# Side-chain changes in a nanobody designed against a DUF2218 protein

The target is a bacterial DUF2218 domain-containing protein.

Target sequence: MTTVRADVRTDTPARWAKQLASHLGRKLTQEETPSGPQVVMDGEHGSARCLMDTTRPDVLRLEVEGSSPEVAERLTHVVGSHLERFGQKAGLVVEWHTP

Starting nanobody, numbered sequentially along the chain: QVQLQESGGGLVQPGGSLRLSCAASGFTISSNSMYWVRQAPEKGLEWVSTIFARSGSTYYKDSVKGRFTVSRDNAKNTLYLQMNSLKPEDAAQYYCATIRFEGDNWDDYRGQGTQVTVSS

Predicted structure:
């Protein structure tokens, strides 16, 4: 099990989470949780999920948990790349770390 | 038109070094996260390293940490992978890659690759 997290500073965490989940959900399984939307990636090397936690008003917390380092990094790359693209004009920064 | 051209591969002895280059055109690497993957004959595609566009933060597969360094030169629109202390298990076709966004869809895009061979 590999867990990584990014806290993305934003005034509109729910807006970004909705956009992110919607776009990722075209290829990934989309789910809802009490803390916000979640996407699931399944592959040959295991599975990973990314929770888009919107429970705080000034941060979007992205939390990735994967069955292996390879699938966890794949999902962090996919999620991070999408959010940086969507938030380019807003200056969003995604930095991943081990909690 | 998006293009990625890898170069800098070759034959090296164990413990040696190589620097791979990835020239990008049709988009700017300063605005697009980039990564390196590799493929050996008996294995599928294996992620090696990522550099995120805006943060500039770098991430590495555990087996290459401390030996490989990803970097970029935004003025030349070129991504690099410095590979030190090469081992036989590092021999592979190396690809640079990015995620392409087309309307509401997305997919990975990789170049043609460059071969790294490690032999005594």
């Amino acid at each position: 099990m590999t867990t990584v997290r990014a806290d993305v500073r934003t005034d509109t965490p729910a807006r970004w989470a909705k956009q992110l989940a919607s776009h990722l959900g075209r290829k990934l399984t989309q789910e809802e949780t009490p803390s916000g939307p979640q996407v699931v990636m399944d592959g040959e090397h295991g599975s990973a999920r990314c929770l888009m936690d919107t429970t705080r008003p000034d941060v979007l917390r992205l939390e990735v948990e994967g069955s292996s380092p390879e699938v966890a990094e794949r999902l962090t790359h996919v999620v991070g790349s999408h959010l940086e693209r969507f938030g380019q004009k807003a200056g969003l920064v995604v930095e991943w770390h081990t909690p | 038109q998006v293009q990625l051209q890898e170069s800098g591969g070759g034959l090296v002895q164990p413990g040696g070094s190589l620097r791979l280059s990835c020239a990008a055109s049709g988009f700017t690497i300063s605005s697009n996260s980039m990564y390196w993957v590799r493929q050996a004959p008996e294995k599928g595609l294996e992620w090696v390293s990522t550099i995120f566009a805006r943060s500039g933060s770098t991430y590495y597969k555990d087996s290459v940490k401390g030996r490989f360094t990803v970097s970029r030169d935004n003025a030349k629109n070129t991504l690099y992978l410095q590979m030190n202390s090469l081992k036989p298990e590092d021999a592979a076709q190396y690809y640079c890659a990015t995620i392409r966004f087309e309307g509401d869809n997305w997919d990975d895009y990789r170049g043609q690759g460059t071969q790294v061979t490690v032999s005594s």

All structures and binding effects described here are computed, not measured.

1. Tyr35Gln is predicted to bind far better than the starting design. In the binder's CDR1, tyrosine rests against target His77. Glutamine keeps that contact and adds hydrogen bonds to target Glu73 and His77, so its flexible amide probably suits this polar helix face better than a bulky ring. A close approach of like charges, binder Glu46 and target Glu70, also disappears. This candidate becomes the running best.

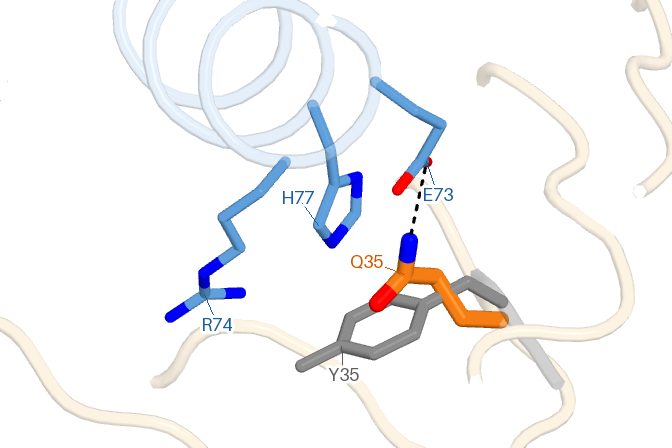
Tyr35Gln beside target Glu73, Arg74 and His77, with the old side chain gray, the new one orange and target residues blue. Each close-up shows one of several predicted models, with close polar atoms joined by dashes; the discussion ignores those that don't recur across predictions.

2. With Asp104Met + Asp108Glu, computed binding goes up. Both changes lie in CDR3. Methionine replaces a hydrogen bond to target His23 with packing and keeps the contacts with target Arg26. The longer glutamate retains the salt bridge to target Arg74 and now also lies against that residue. Closer packing may explain the gain, but neither change can be credited alone. Both are carried forward.

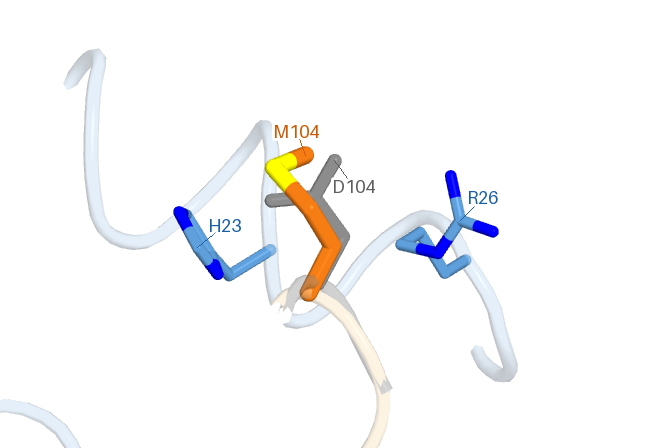
Asp104Met with target His23 and Arg26.

3. Glu108Ser is strongly disfavored by the calculation. Short, neutral serine loses both the salt bridge and the packing with target Arg74. Binder Asp107 regains a salt bridge to target Lys27, apparently too little to compensate. The result suggests that the charge pair at binder position 108 matters, and Glu108 stays.

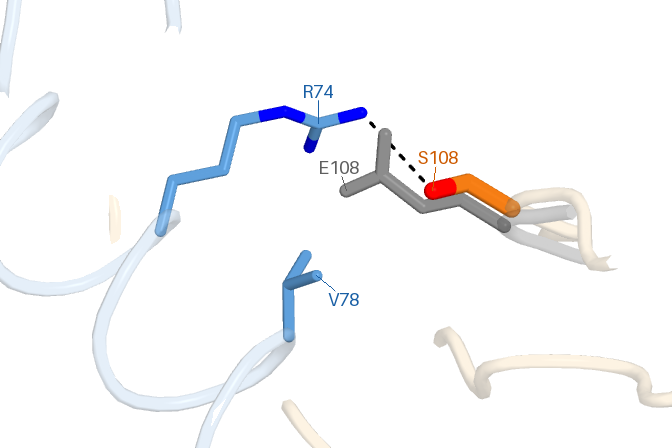
Glu108Ser with target Arg74 and Val78.

4. Asn105Asp leaves computed binding about the same. This CDR3 residue exchanges a hydrogen bond to target Arg26 for a salt bridge, while binder Met104 stops packing against that arginine. The gain and loss may cancel, and the change is not kept.

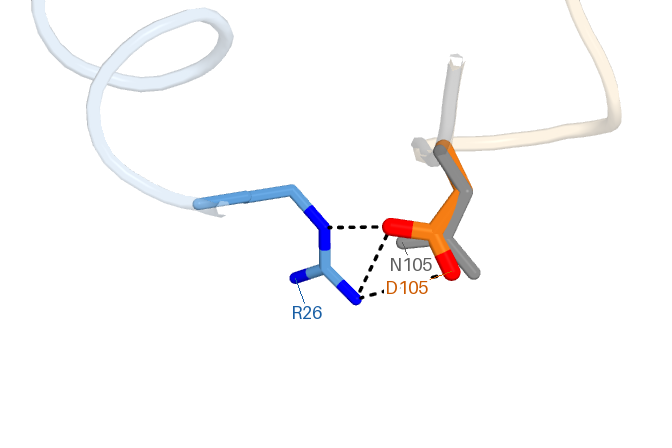
Asn105Asp with target Arg26.

5. Arg54Tyr + Ser55Arg + Ile99His is expected to be a far weaker binder. In the running best, CDR2 residue Arg54 lies against target Glu84 and Gln88, and its neighbor Ser55 only grazes the target. Ile99 in CDR3 covers target His77, Val78 and Ser81. The candidate cannot be placed reliably on the target, so its contacts are unknown and no single change can be blamed. It is set aside.

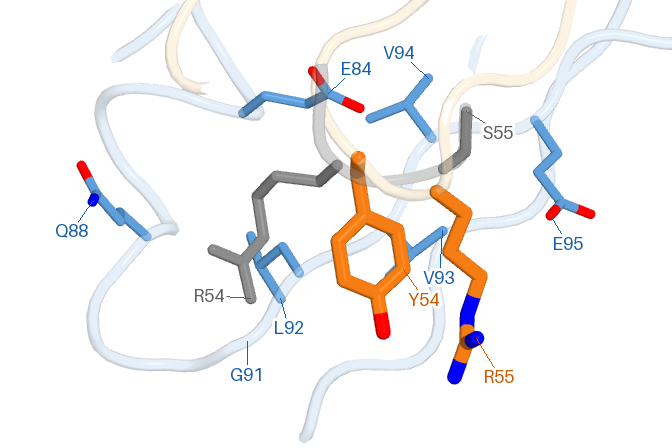
Arg54Tyr + Ser55Arg laid onto the earlier design's pose, near target Glu84, Gln88 and Gly91 through Glu95.

6. Thr98Asn is predicted to bind worse. At this position at the base of CDR3, both threonine and asparagine merely brush target His77. Elsewhere, binder Asp107 gains a salt bridge to target Lys27. These contacts do not explain the decline, and Thr98 is retained.

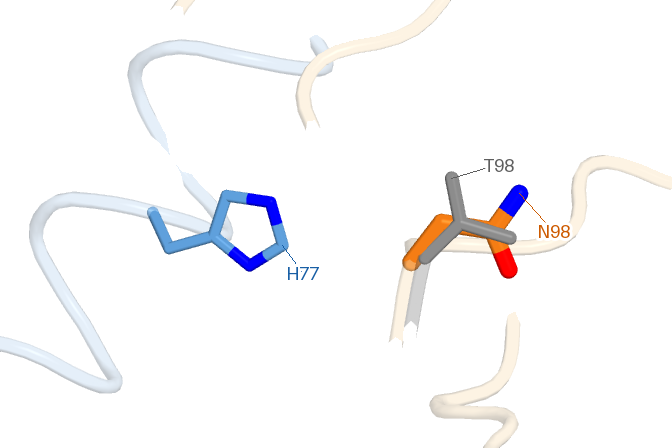
Thr98Asn with target His77.

7. Glu108Arg sends computed binding sharply down. The salt bridge to target Arg74 gives way to a close approach of positive charges, and binder Ile99 loses its packing against target Val78. Together with the serine result, this points to a preference for an acid opposite target Arg74. The running best is unchanged.

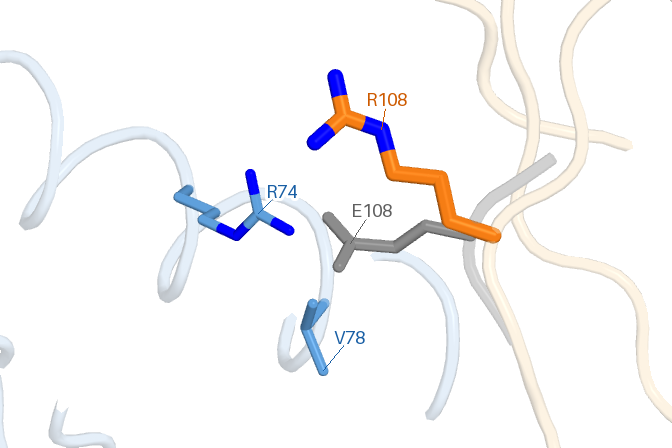
Glu108Arg with target Arg74 and Val78.

8. Thr98Val is heavily disfavored by the calculation. Valine has threonine's shape without its hydroxyl, and the faint contact with target His77 disappears. Among several shifts farther away, binder Arg54 loses its backbone hydrogen bond to target Glu84, and binder Trp106 leaves target Leu24. Since asparagine also fares worse, threonine may support the loop through both its branching and its hydroxyl. It stays in place.

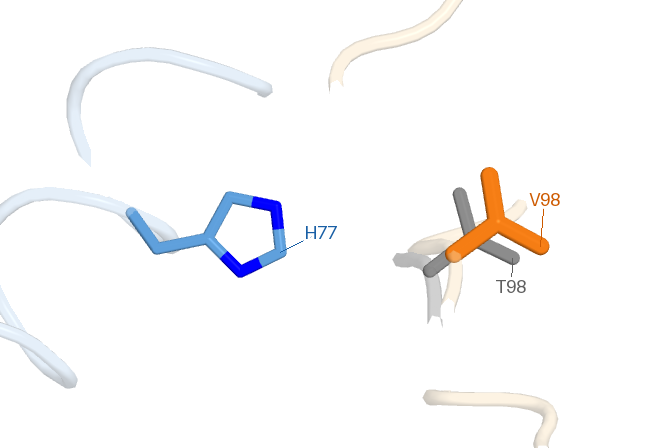
Thr98Val with target His77.

9. Phe52Tyr + Met104Arg + Asn105Asp is expected to be a stronger binder. In CDR2, tyrosine keeps the ring against target Gly80, Glu84 and Trp96, though no longer against His77, and adds hydrogen bonds to target Trp96 and the Thr76 backbone. Binder Arg104 preserves methionine's contacts despite the like charge of nearby target Arg26, which binder Asp105 only skims. The tyrosine hydroxyl is a plausible source of the gain, but its effect is not isolated. All three changes enter the running best.

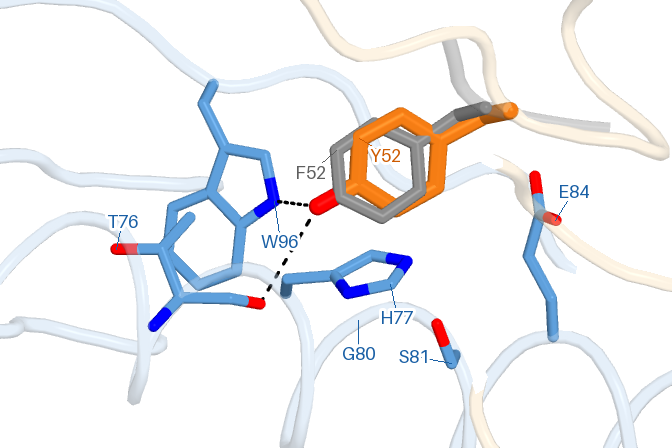
Phe52Tyr with target Thr76, His77, Gly80, Ser81, Glu84 and Trp96.

10. Arg54Gly is predicted to bind much worse. Arginine packs against target Glu84 and Gln88 and makes a backbone hydrogen bond to Glu84, whereas glycine keeps only a marginal contact with Glu84. Removing the side chain probably costs contact surface and may also loosen the CDR2 backbone. Arg54 is kept.

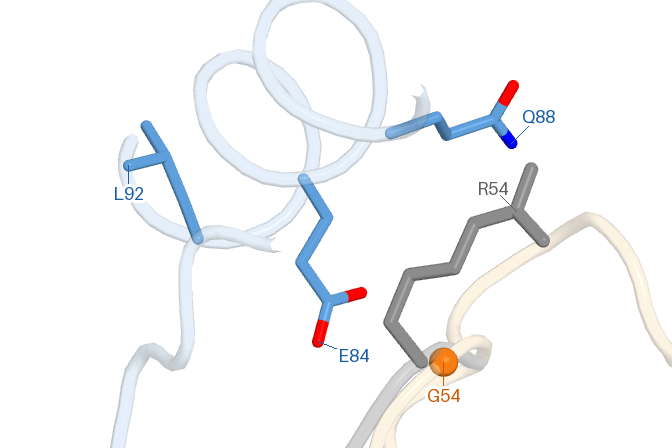
Arg54Gly with target Glu84, Gln88 and Leu92.

11. For Trp106Thr + Asp108's neighbor-free counterpart Glu108Asp, computed binding goes far down. In CDR3, tryptophan sits among target Leu24, Lys27, Val78 and His82 and hydrogen bonds to the target's His23 backbone. Neither replacement holds a steady contact, and the binder shifts on the target. Threonine is probably too small to fill the tryptophan site. Because Asp108 does reach target Arg74 in the starting design, its lost salt bridge here may partly reflect the shift. Neither change is adopted.

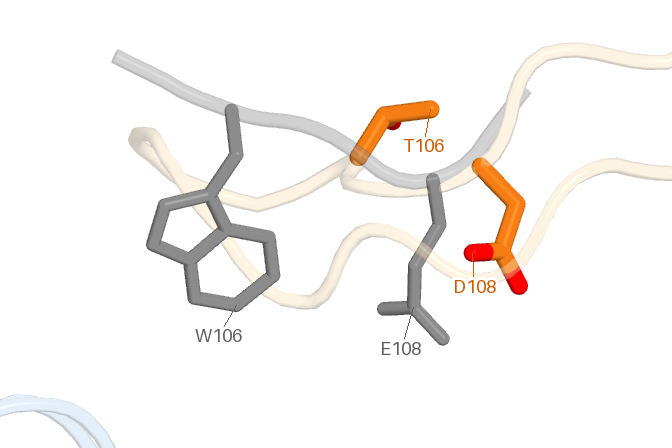
Trp106Thr + Glu108Asp, with the old binder laid onto the new pose.

12. Tyr52Gly + Arg54Glu is strongly disfavored by the calculation, which finds no dependable binding position. Glycine removes the ring that lies against target Gly80 and Trp96, while glutamate puts an acid where arginine meets target Glu84. Lost packing and charge repulsion are both plausible causes. The candidate is dropped.

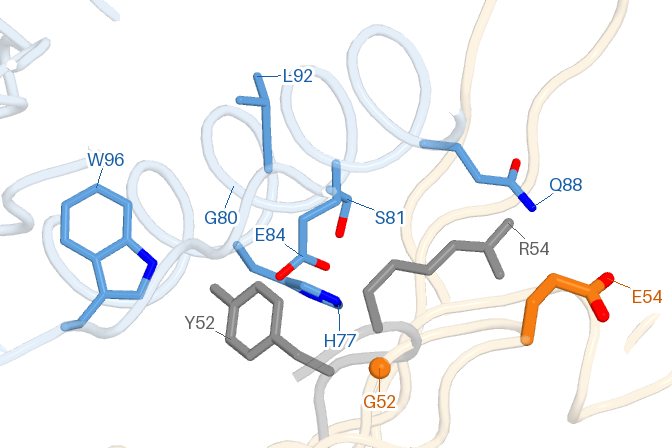
Tyr52Gly + Arg54Glu with target residues including Gly80, Glu84, Gln88 and Trp96.

13. Tyr59Phe + Asp105Glu + Trp106Val is expected to be a much weaker binder. Phenylalanine lacks the hydroxyl of CDR2 residue Tyr59, which hydrogen bonds to the backbone of target Trp96. Binder Asp105 has little contact to lose, but Trp106 again gives way to a small residue. With no trustworthy model of the complex, the importance of that tryptophan remains an inference. The running best stands.

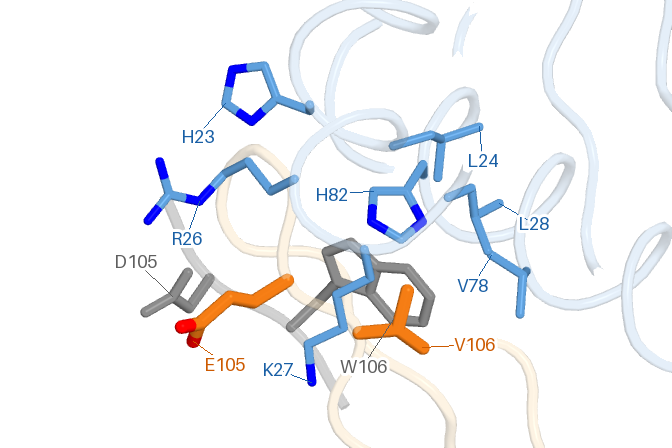
Asp105Glu + Trp106Val laid onto the earlier design's pose, near target residues including Leu24, Arg26, Lys27, Val78 and His82.

14. With Ser33Tyr + Phe101Gln + Asp105Tyr, computed binding goes down steeply. In the running best, CDR1 residue Ser33 hydrogen bonds to target His77 and Ser81, and CDR3 residue Phe101 rests on target Ser81, His82 and Arg85. Tyrosine may crowd the serine site, and glutamine gives up an aromatic surface, but the candidate's placement is too uncertain to confirm either idea. None of the three changes is kept.

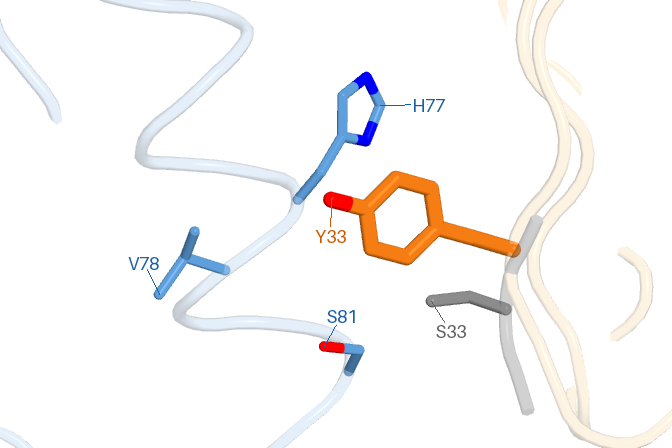
Ser33Tyr with target His77, Val78 and Ser81.

15. Ser57Val + Phe101Tyr + Glu108Met is predicted to bind far worse, and no convincing complex emerges. Valine lacks the hydroxyl of CDR2 residue Ser57, a hydrogen-bond partner of target Glu95. Tyrosine enlarges the ring beside target His82, and methionine cannot form a salt bridge with target Arg74. Loss of the acid fits the earlier results at binder position 108, although the effects cannot be separated. The candidate is set aside.

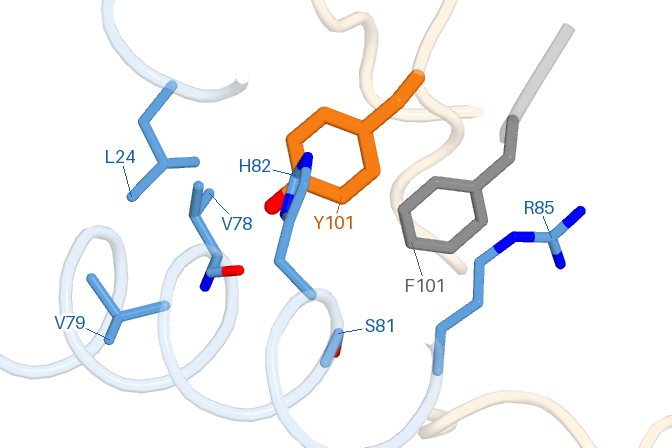
Phe101Tyr laid onto the earlier design's pose, near target residues including Ser81, His82 and Arg85.

16. Gln35Tyr + Phe101Tyr + Arg104Asp is disfavored by the calculation by a wide margin. Binder Tyr35 still touches target His77 but loses glutamine's hydrogen bonds to it and to target Glu73. Binder Tyr101 gains hydrogen bonds to target Ser81 and His82, and binder Asp104 removes the like-charge pairing with target Arg26. Given the first candidate, the return to Tyr35 is the likeliest cause, though the other changes may contribute. None is carried forward.

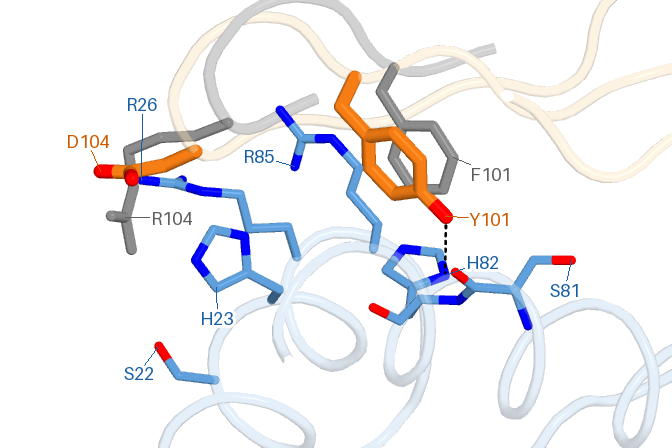
Phe101Tyr + Arg104Asp with target Ser22, His23, Arg26, Ser81, His82 and Arg85.

The best design overall is candidate 9, which is predicted to bind far better than the start. Its modelled interface is confident, and it differs from the starting nanobody by Tyr35Gln + Phe52Tyr + Asp104Arg + Asn105Asp + Asp108Glu.

Final sequence: QVQLQESGGGLVQPGGSLRLSCAASGFTISSNSMQWVRQAPEKGLEWVSTIYARSGSTYYKDSVKGRFTVSRDNAKNTLYLQMNSLKPEDAAQYYCATIRFEGRDWDEYRGQGTQVTVSS

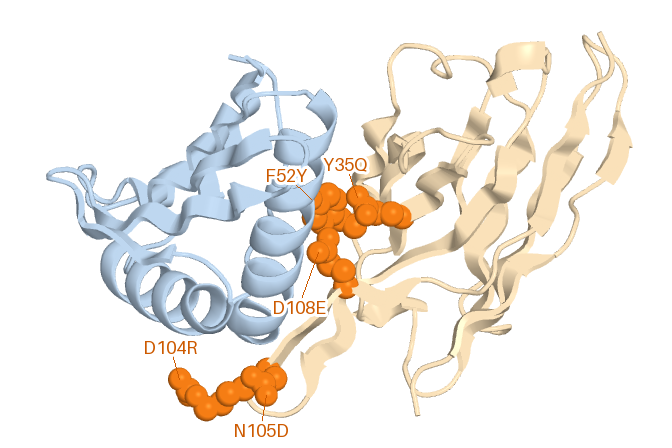
The whole final complex, with the target pale blue, the binder pale orange and the side chains that differ from the start as orange spheres.

Against this target, the predictions most clearly favor three binder residues: glutamine at 35 to hydrogen bond with target Glu73 and His77, glutamate at 108 to pair with target Arg74, and arginine at 54 to lie along target Glu84 and Gln88. They also favor keeping binder Thr98, despite its slight contact.

Combined changes suggest, less directly, a preference for aromatic packing. Binder Tyr52 and Tyr59 meet target Trp96, binder Phe101 meets target His82 and Arg85, and binder Trp106 spans target Leu24 and Val78. The favored design also keeps small hydrogen-bonding serines at 33 and 57 and a nonpolar isoleucine at 99, while its positions 104 and 105 appear more tolerant.

In the binder, the predictions argue against tyrosine at 35, a neutral or positive residue at 108, glycine at 54 and, with less certainty, small replacements for the rings at 52 and 106. An added salt bridge or hydrogen bond does not by itself ensure better computed binding.